Scientist: How does a small helical protein hold on to a surface of leucines, prolines, a methionine and a phenylalanine, with charged side chains and backbone polar groups scattered among them? That is the problem posed by this site on a bacterial PemK/MazF family toxin from a type II toxin-antitoxin system.

The target sequence is: MHSGEIVLVDLVQSDGKTKRRPALLLRQMPPFNDWLLCGVSTQLHQEVAGFDIPLSSGQAYFKETGLLKDSIIRLGFLAVLPSRQIIGKIGTVPSEVISLALERLSLHLKP

The starting binder, a 74-residue minibinder, is: DDDLKGFDFDKVVKENGLDKGDLADFSPDLEYIFKVLFKQFLDNHPNASKEEIKEFYMFLVELLSMLQEMGENQ

Computed backbone of the complex, before any changes:
């Protein structure tokens, strides 16, 4: 597993049930090799314009993401999960998308 | 939406020999994010040793510090 992979993860929802959803791997964390990741959603109305990153089916790299329809990378939906909650890889995004994600996260964290 | 409900951060930091002063330069939003991610680690690793907890803690401090510094240099 590498930064920039889109994976399926099992996430616990507010109702206590788990839901399998896509996520973007950001960074591996010591000492147990947990992953810092952010959620990927098809709920396009949830996009925070200028912060979240749209993944449009019209983009040249969209086929490589493994996603079935237009989505958003939700940068405000961060989690640190052990590898056992990561079901498997479905695709990738280009390194430019990872760079943009880190840049937007850094601007959000700016004092 | 209170991901930190019931989480006594100060107690956990003290019990594990950590220093909450490591977060002194964090914005309030960054400090909240740190605590949420740290709690998730602890919940996922209930048998982690103090050394293992410190390794995660210090790495997360460094990672979020670098992100905050990147934002300040924009």
């Amino acid at each position: 597993m590498h930064s920039g992979e889109i994976v399926l993860v099992d996430l616990v929802q507010s109702d206590g049930k788990t839901k399998r959803r896509p996520a973007l791997l950001l960074r591996q964390m010591p000492p147990f090799n947990d992953w810092l990741l952010c959620g990927v959603s098809t709920q396009l109305h949830q996009e925070v314009a200028g912060f979240d990153i749209p993944l449009s089916s019209g983009q040249a790299y969209f086929k490589e993401t493994g996603l079935l329809k237009d989505s958003i990378i939700r940068l405000g939906f961060l989690a640190v999960l052990p590898s056992r909650q990561i079901i498997g890889k479905i695709g990738t995004v280009p390194s430019e998308v990872i760079s943009l994600a880190l840049e937007r996260l850094s601007l959000h964290l700016k004092p | 939406d209170d991901d930190l409900k019931g989480f006594d951060f100060d107690k956990v930091v003290k019990e594990n020999g950590l220093d909450k002063g490591d977060l002194a330069d964090f914005s309030p939003d960054l400090e909240y994010i740190f605590k949420v991610l740290f709690k998730q680690f602890l919940d996922n690793h209930p048998n982690a040793s103090k050394e293992e907890i410190k390794e995660f803690y210090m790495f997360l401090v460094e990672l979020l510090s670098m992100l905050q510094e990147m934002g300040e240099n924009q």

Colleague: Every structure and binding effect here is computed, and none is measured. In the starting model, the binder's second and third helices lie against the target's strands, the loop holding its Pro31 and Phe32, and its C-terminal end.

Scientist: Does Q40Y/E52F/F56Y make the binder weaker?

Colleague: Yes, far weaker by prediction. Originally, binder Gln40 rests on target Ala79 and hydrogen-bonds to the Val80 backbone. Binder Glu52 lies against target Pro31 and Phe32, and binder Phe56 against target Met29 and Val80. The mutant cannot be placed reliably, so its contacts are unknown. The added aromatic bulk may not fit, but no single mutation can be blamed.

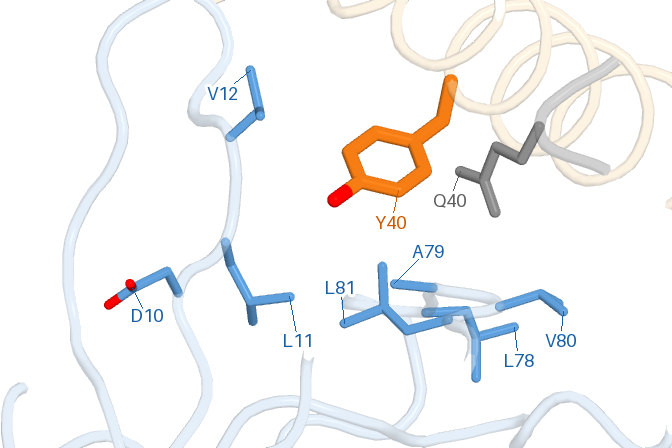
Q40Y is shown near target Leu78, Ala79 and Val80, with the old side chain gray, the new one orange and target residues blue. Only one of the repeated predictions is pictured each time, with dashes for its possible hydrogen bonds; the text goes by what most predictions agree on, which may be fewer bonds.

Scientist: Could you tell me whether I33V/L67V/M70Q weakens binding?

Colleague: It does, and the predicted loss is large. Binder Leu67 lies against target Leu102 and Leu109, whereas valine meets Leu105 instead. Binder residue 33 grazes target Leu78 and Leu109 as isoleucine, but only Leu78 as valine, and residue 70 trades a faint touch on target Ser106 for one on Leu107. Together, the shorter or more polar side chains probably cover these leucines less well.

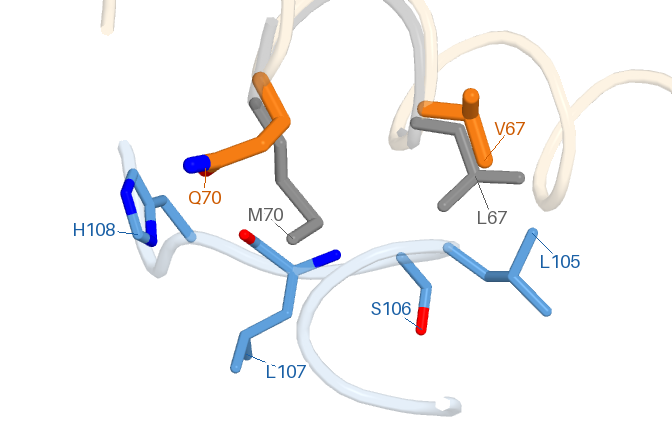
L67V and M70Q are shown near target Leu105, Ser106 and Leu107, with the old binder laid onto the new pose.

Scientist: Is complex formation favoured or disfavoured by F59Y/L60V/L63Q?

Colleague: Strongly disfavoured, in the model. Binder Phe59 spans target Arg27, Met29 and Pro30, and tyrosine keeps only the last two. Binder residue 60 still touches target Met29 as valine, but residue 63 leaves it and, as glutamine, hydrogen-bonds to Arg27. That bond may be poor payment for thinning the nonpolar cover around the methionine.

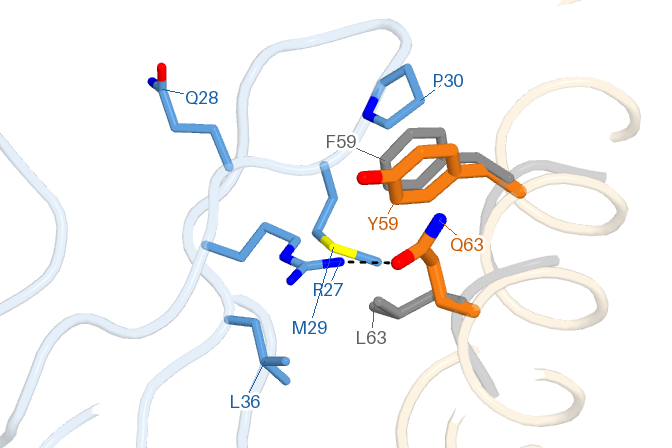
F59Y and L63Q are shown with target Arg27, Met29 and Pro30.

Scientist: Does the L30A mutant show enhanced affinity over the running best?

Colleague: Yes, predicted affinity is enhanced, and this becomes the running best. Binder residue 30 touches target Leu109 as either leucine or alanine. Elsewhere, binder Ile33 settles against target Leu78 and binder Gln68 against Leu109, while binder Asn44 loses a hydrogen bond to target Gln85. Alanine suits a helix, and its small size may let the neighbours sit closer.

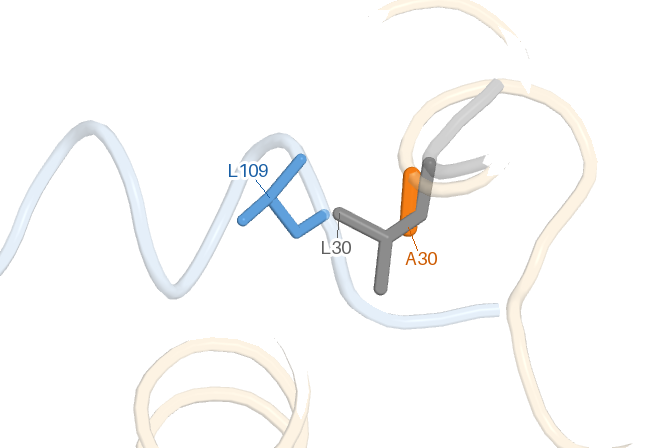
L30A is shown beside target Leu109.

Scientist: With Ala30 in place, does L37M make the binder weaker?

Colleague: Yes, it is expected to be weaker. Binder Leu37 nestles among target Leu36, Leu78, Ala79 and Val80, and methionine loses Ala79. Both are hydrophobic, so shape probably matters: branched leucine may fill this patch better than a slender chain that also gives up more freedom on binding.

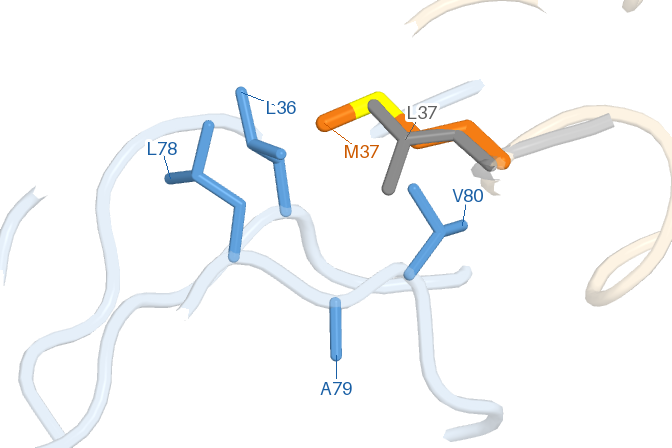
L37M is shown among target Leu36, Leu78, Ala79 and Val80.

Scientist: I wonder whether H45S/Q68I/G71Y weakens binding.

Colleague: The prediction is much weaker binding. Binder His45 touches target Phe32 and hydrogen-bonds to Asp34, but serine keeps only Phe32. As isoleucine, binder residue 68 retains target Leu109 and loses Pro111, which binder Glu72 also leaves. Binder Tyr71 leans on target Leu107 and Lys110, which glycine only brushes. That extra contact seems not to offset the losses, though the three effects cannot be separated.

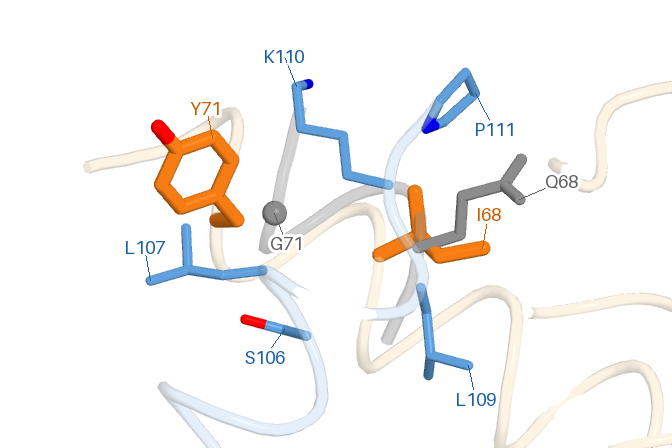
G71Y and Q68I are shown with target Leu107, Leu109, Lys110 and Pro111.

Scientist: Does Q40N/N44K/Q68E favour or disfavour the complex?

Colleague: It heavily disfavours the modelled complex. Binder Asn40 keeps the hydrogen bond to the target Val80 backbone but no longer reaches Ala79. Binder Asn44 bonds to that backbone too, and through its own backbone to target Arg84. Lysine loses both links, keeping Pro82 and bonding to Gln85 instead. Binder Glu68 and Glu72 both lose target Pro111. An amide can donate and accept hydrogen bonds at a strand edge, whereas lysine only donates, which may explain part of the loss.

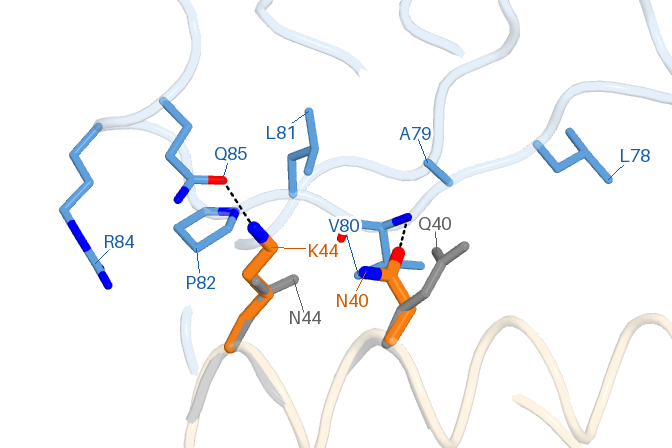
N44K and Q40N are shown with target Ala79, Val80, Pro82, Arg84 and Gln85.

Scientist: Does I33L/F59L/L63E improve affinity over the running best?

Colleague: No, computed affinity is diminished. Binder Glu63 forms a salt bridge with target Arg27 but gives up Met29, and binder Leu59 keeps only target Pro30, losing Arg27 and Met29. Binder Leu33 adds target Leu109 to its Leu78 contact, while binder Leu37 loses Leu78 and Gln68 loses Leu109. Again, a polar link to the arginine does not appear to make up for lost nonpolar contact.

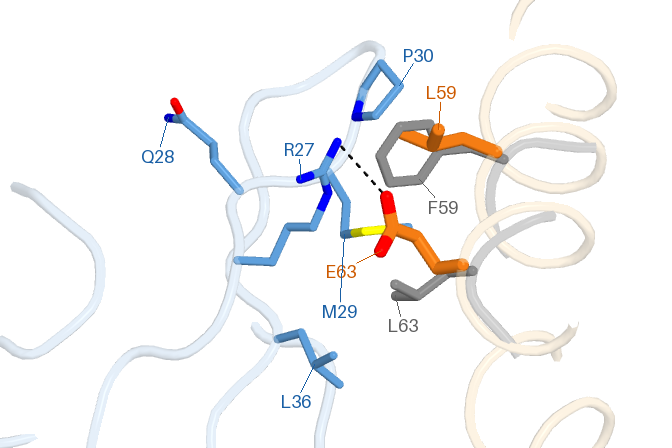
F59L and L63E are shown with target Arg27, Met29 and Pro30.

Scientist: Is the binder weaker with E52D?

Colleague: No, predicted binding is essentially unchanged, so Glu52 stays. Aspartate lies against target Pro31 and Phe32 just as glutamate does, suggesting that the extra methylene matters little.

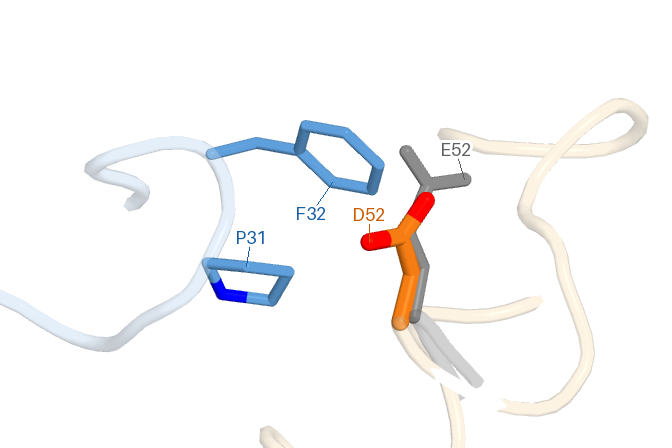
E52D is shown beside target Pro31 and Phe32.

Scientist: Can you tell me whether reversing that charge with E52R weakens binding?

Colleague: It comes out about equivalent in the model, and is not kept. Arginine also touches target Pro31 and Phe32, although binder Glu55 loses target Pro30. Neither partner is charged, which may be why the sign makes little difference.

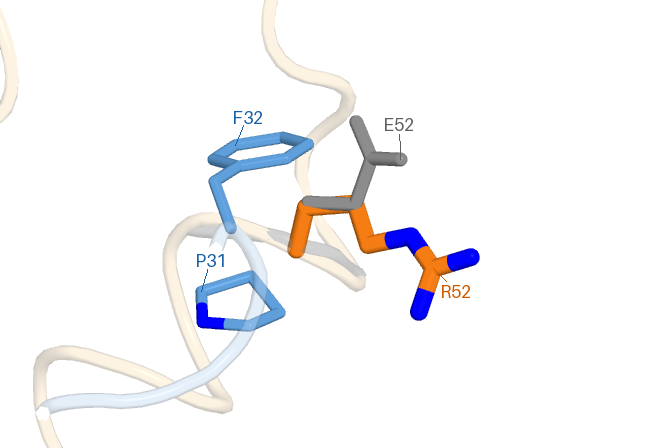
E52R is shown beside target Pro31 and Phe32.

Scientist: Is complex formation helped or hindered by Q74I?

Colleague: Neither, by prediction. Binder Gln74 only skims target Glu103, Ser106 and Leu107. Isoleucine makes firmer contact with Glu103 and Leu107, but binder Gln68 loses target Leu109. The changes may cancel, or the binder's last residue may be too mobile to matter. Gln74 stays.

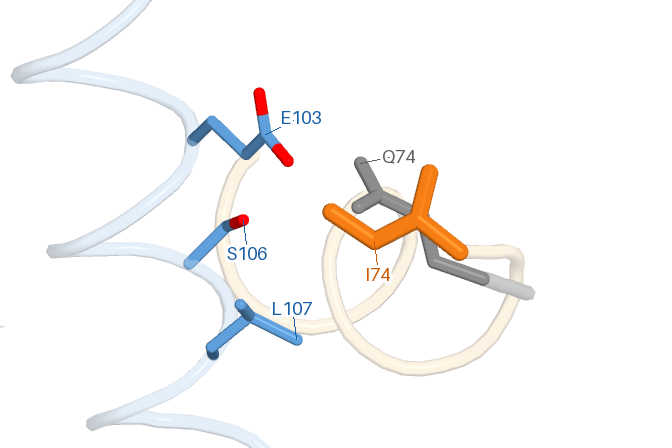
Q74I is shown with target Glu103, Ser106 and Leu107.

Scientist: Does the E52I mutant have higher affinity than the running best?

Colleague: No, its predicted affinity is lower. Isoleucine still touches target Pro31 and Phe32, and binder Asn44 regains its bond to target Gln85. However, binder Ala48, Glu55 and Leu60 lose target Phe32, Pro30 and Met29, respectively. Glutamate, aspartate and arginine all branch farther from the backbone, so isoleucine's bulk close to the helix may displace its neighbours.

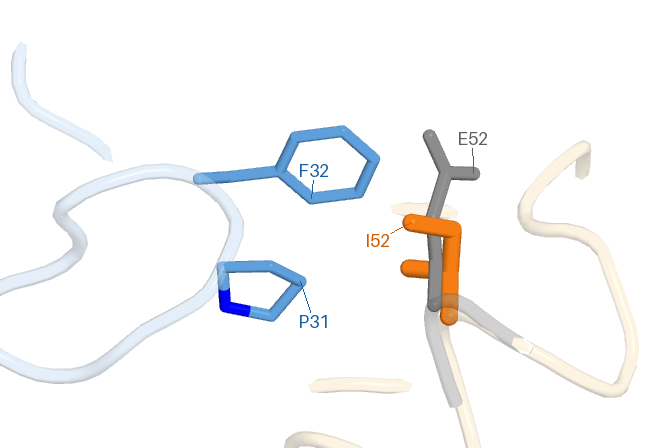
E52I is shown beside target Pro31 and Phe32.

Scientist: Does S27D make the binder weaker?

Colleague: Yes, much weaker in the prediction. In the running best, binder Ser27 touches target Pro111 and hydrogen-bonds to the Leu109 backbone. Aspartate keeps Pro111 but loses the bond. Binder Gln68 also loses Pro111, while binder Asn44 gains the bond to target Gln85. Serine's hydroxyl can donate to a backbone carbonyl, whereas a carboxylate cannot and would be repelled, which is a plausible cause.

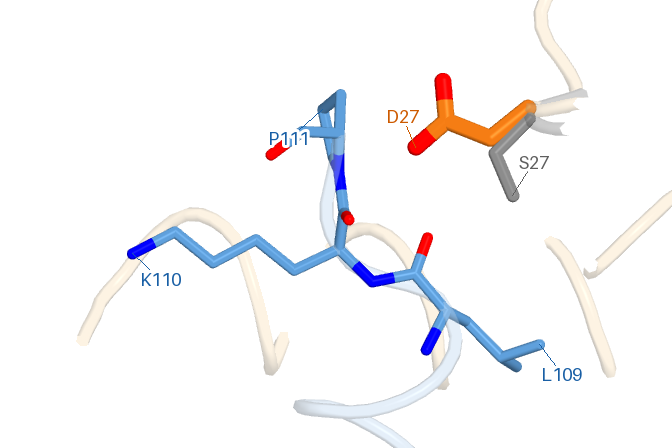
S27D is shown with target Leu109, Lys110 and Pro111.

Scientist: I am curious whether A48V weakens binding.

Colleague: Modelled binding is about the same, so Ala48 remains. Either side chain rests on target Phe32 from the binder's loop, and valine's extra carbons find no new partner.

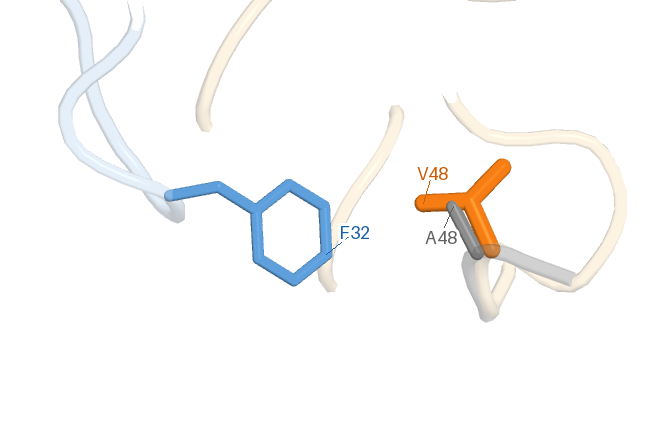
A48V is shown beside target Phe32.

Scientist: Is the complex favoured or disfavoured by V13L?

Colleague: Neither, as computed, and it is not carried forward. Residue 13 sits in the binder's first helix and has no lasting contact with the target as valine or leucine.

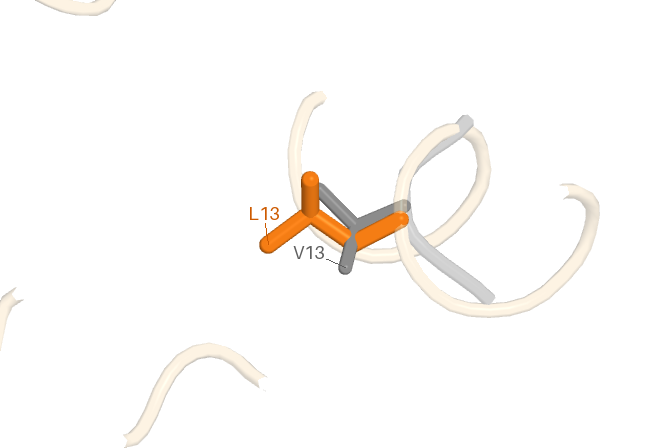
V13L is shown, with no target residue close enough to draw.

Scientist: Does D29E/L63Y/E72K enhance affinity over the running best?

Colleague: Yes, the prediction is for enhanced affinity, and all three mutations enter the running best. Binder Leu63 touches target Arg27 and Met29, whereas tyrosine keeps Arg27 and exchanges Met29 for Leu36. Binder residue 29 stays against target His108 and residue 72 against Pro111, while binder Gln68 gains target Lys110. Unlike glutamine or glutamate, tyrosine offers a broad ring to both the arginine and a leucine. That could help, but the gain belongs to the set.

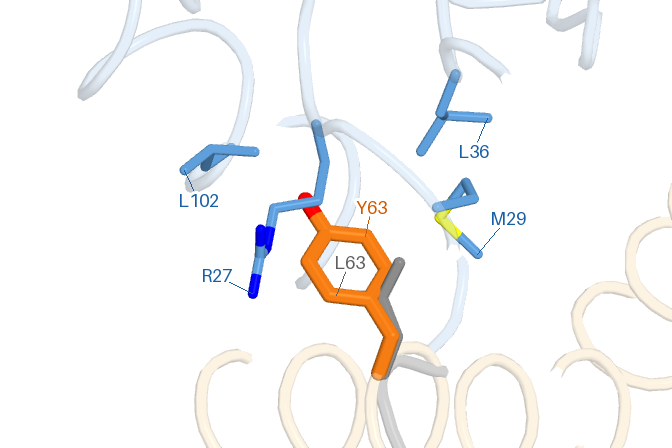
L63Y is shown with target Arg27, Met29, Leu36 and Leu102.

Scientist: On that background, does S65E make the binder weaker?

Colleague: No, expected binding is about unchanged, and Ser65 stays. Although it lies in the binder's third helix, neither serine nor glutamate there makes sustained contact with the target.

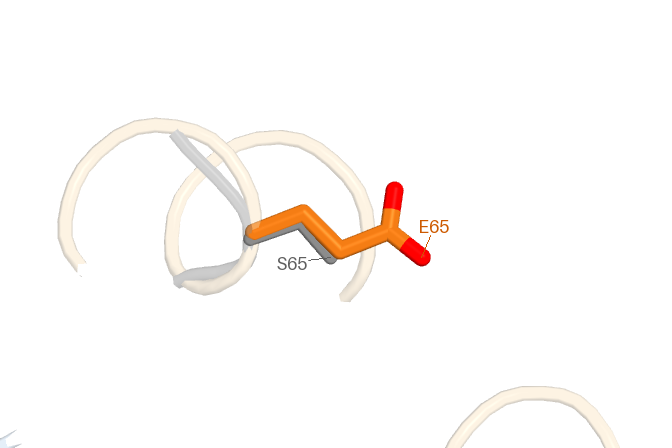
S65E is shown, with no target residue near enough to draw.

Scientist: Which design is best overall?

Colleague: The one carrying D29E/L30A/L63Y/E72K. It is predicted to bind far better than the starting binder, and its interface is modelled with confidence.

Its sequence is: DDDLKGFDFDKVVKENGLDKGDLADFSPEAEYIFKVLFKQFLDNHPNASKEEIKEFYMFLVEYLSMLQEMGKNQ

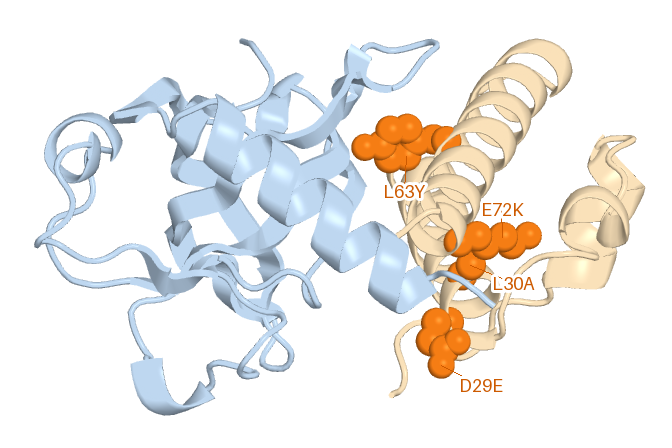
The final complex is shown with the target pale blue, the binder pale orange and side chains that differ from the start as orange spheres.

Scientist: So what does this target want from a binder?

Colleague: The predictions favour a well-fitted nonpolar centre with precise hydrogen bonds around it. Single mutations give the clearest guidance: leucine at binder position 37 for the target's Leu36 and Leu78 to Val80, small alanine at 30 beside target Leu109, and serine at 27 to bond to the Leu109 backbone.

Evidence from combined mutations is less certain. It favours binder Phe56, Phe59 and Leu60 around target Met29, binder Tyr63 against target Arg27 and Leu36, and binder Leu67 and Gln68 at the target's C-terminal end, with Glu29 and Lys72 alongside. It also favours keeping the binder's Gln40 and Asn44 amides at the target Val80 backbone, and binder His45 beside target Asp34.

Binder position 52 accepts either charge, and the substitutions at 13, 48, 65 and 74 change little. The predictions argue against aspartate at 27, methionine at 37 and isoleucine at 52. More tentatively, they warn against adding several bulky aromatics at once, or trading nonpolar contact around target Met29 for a polar link to Arg27.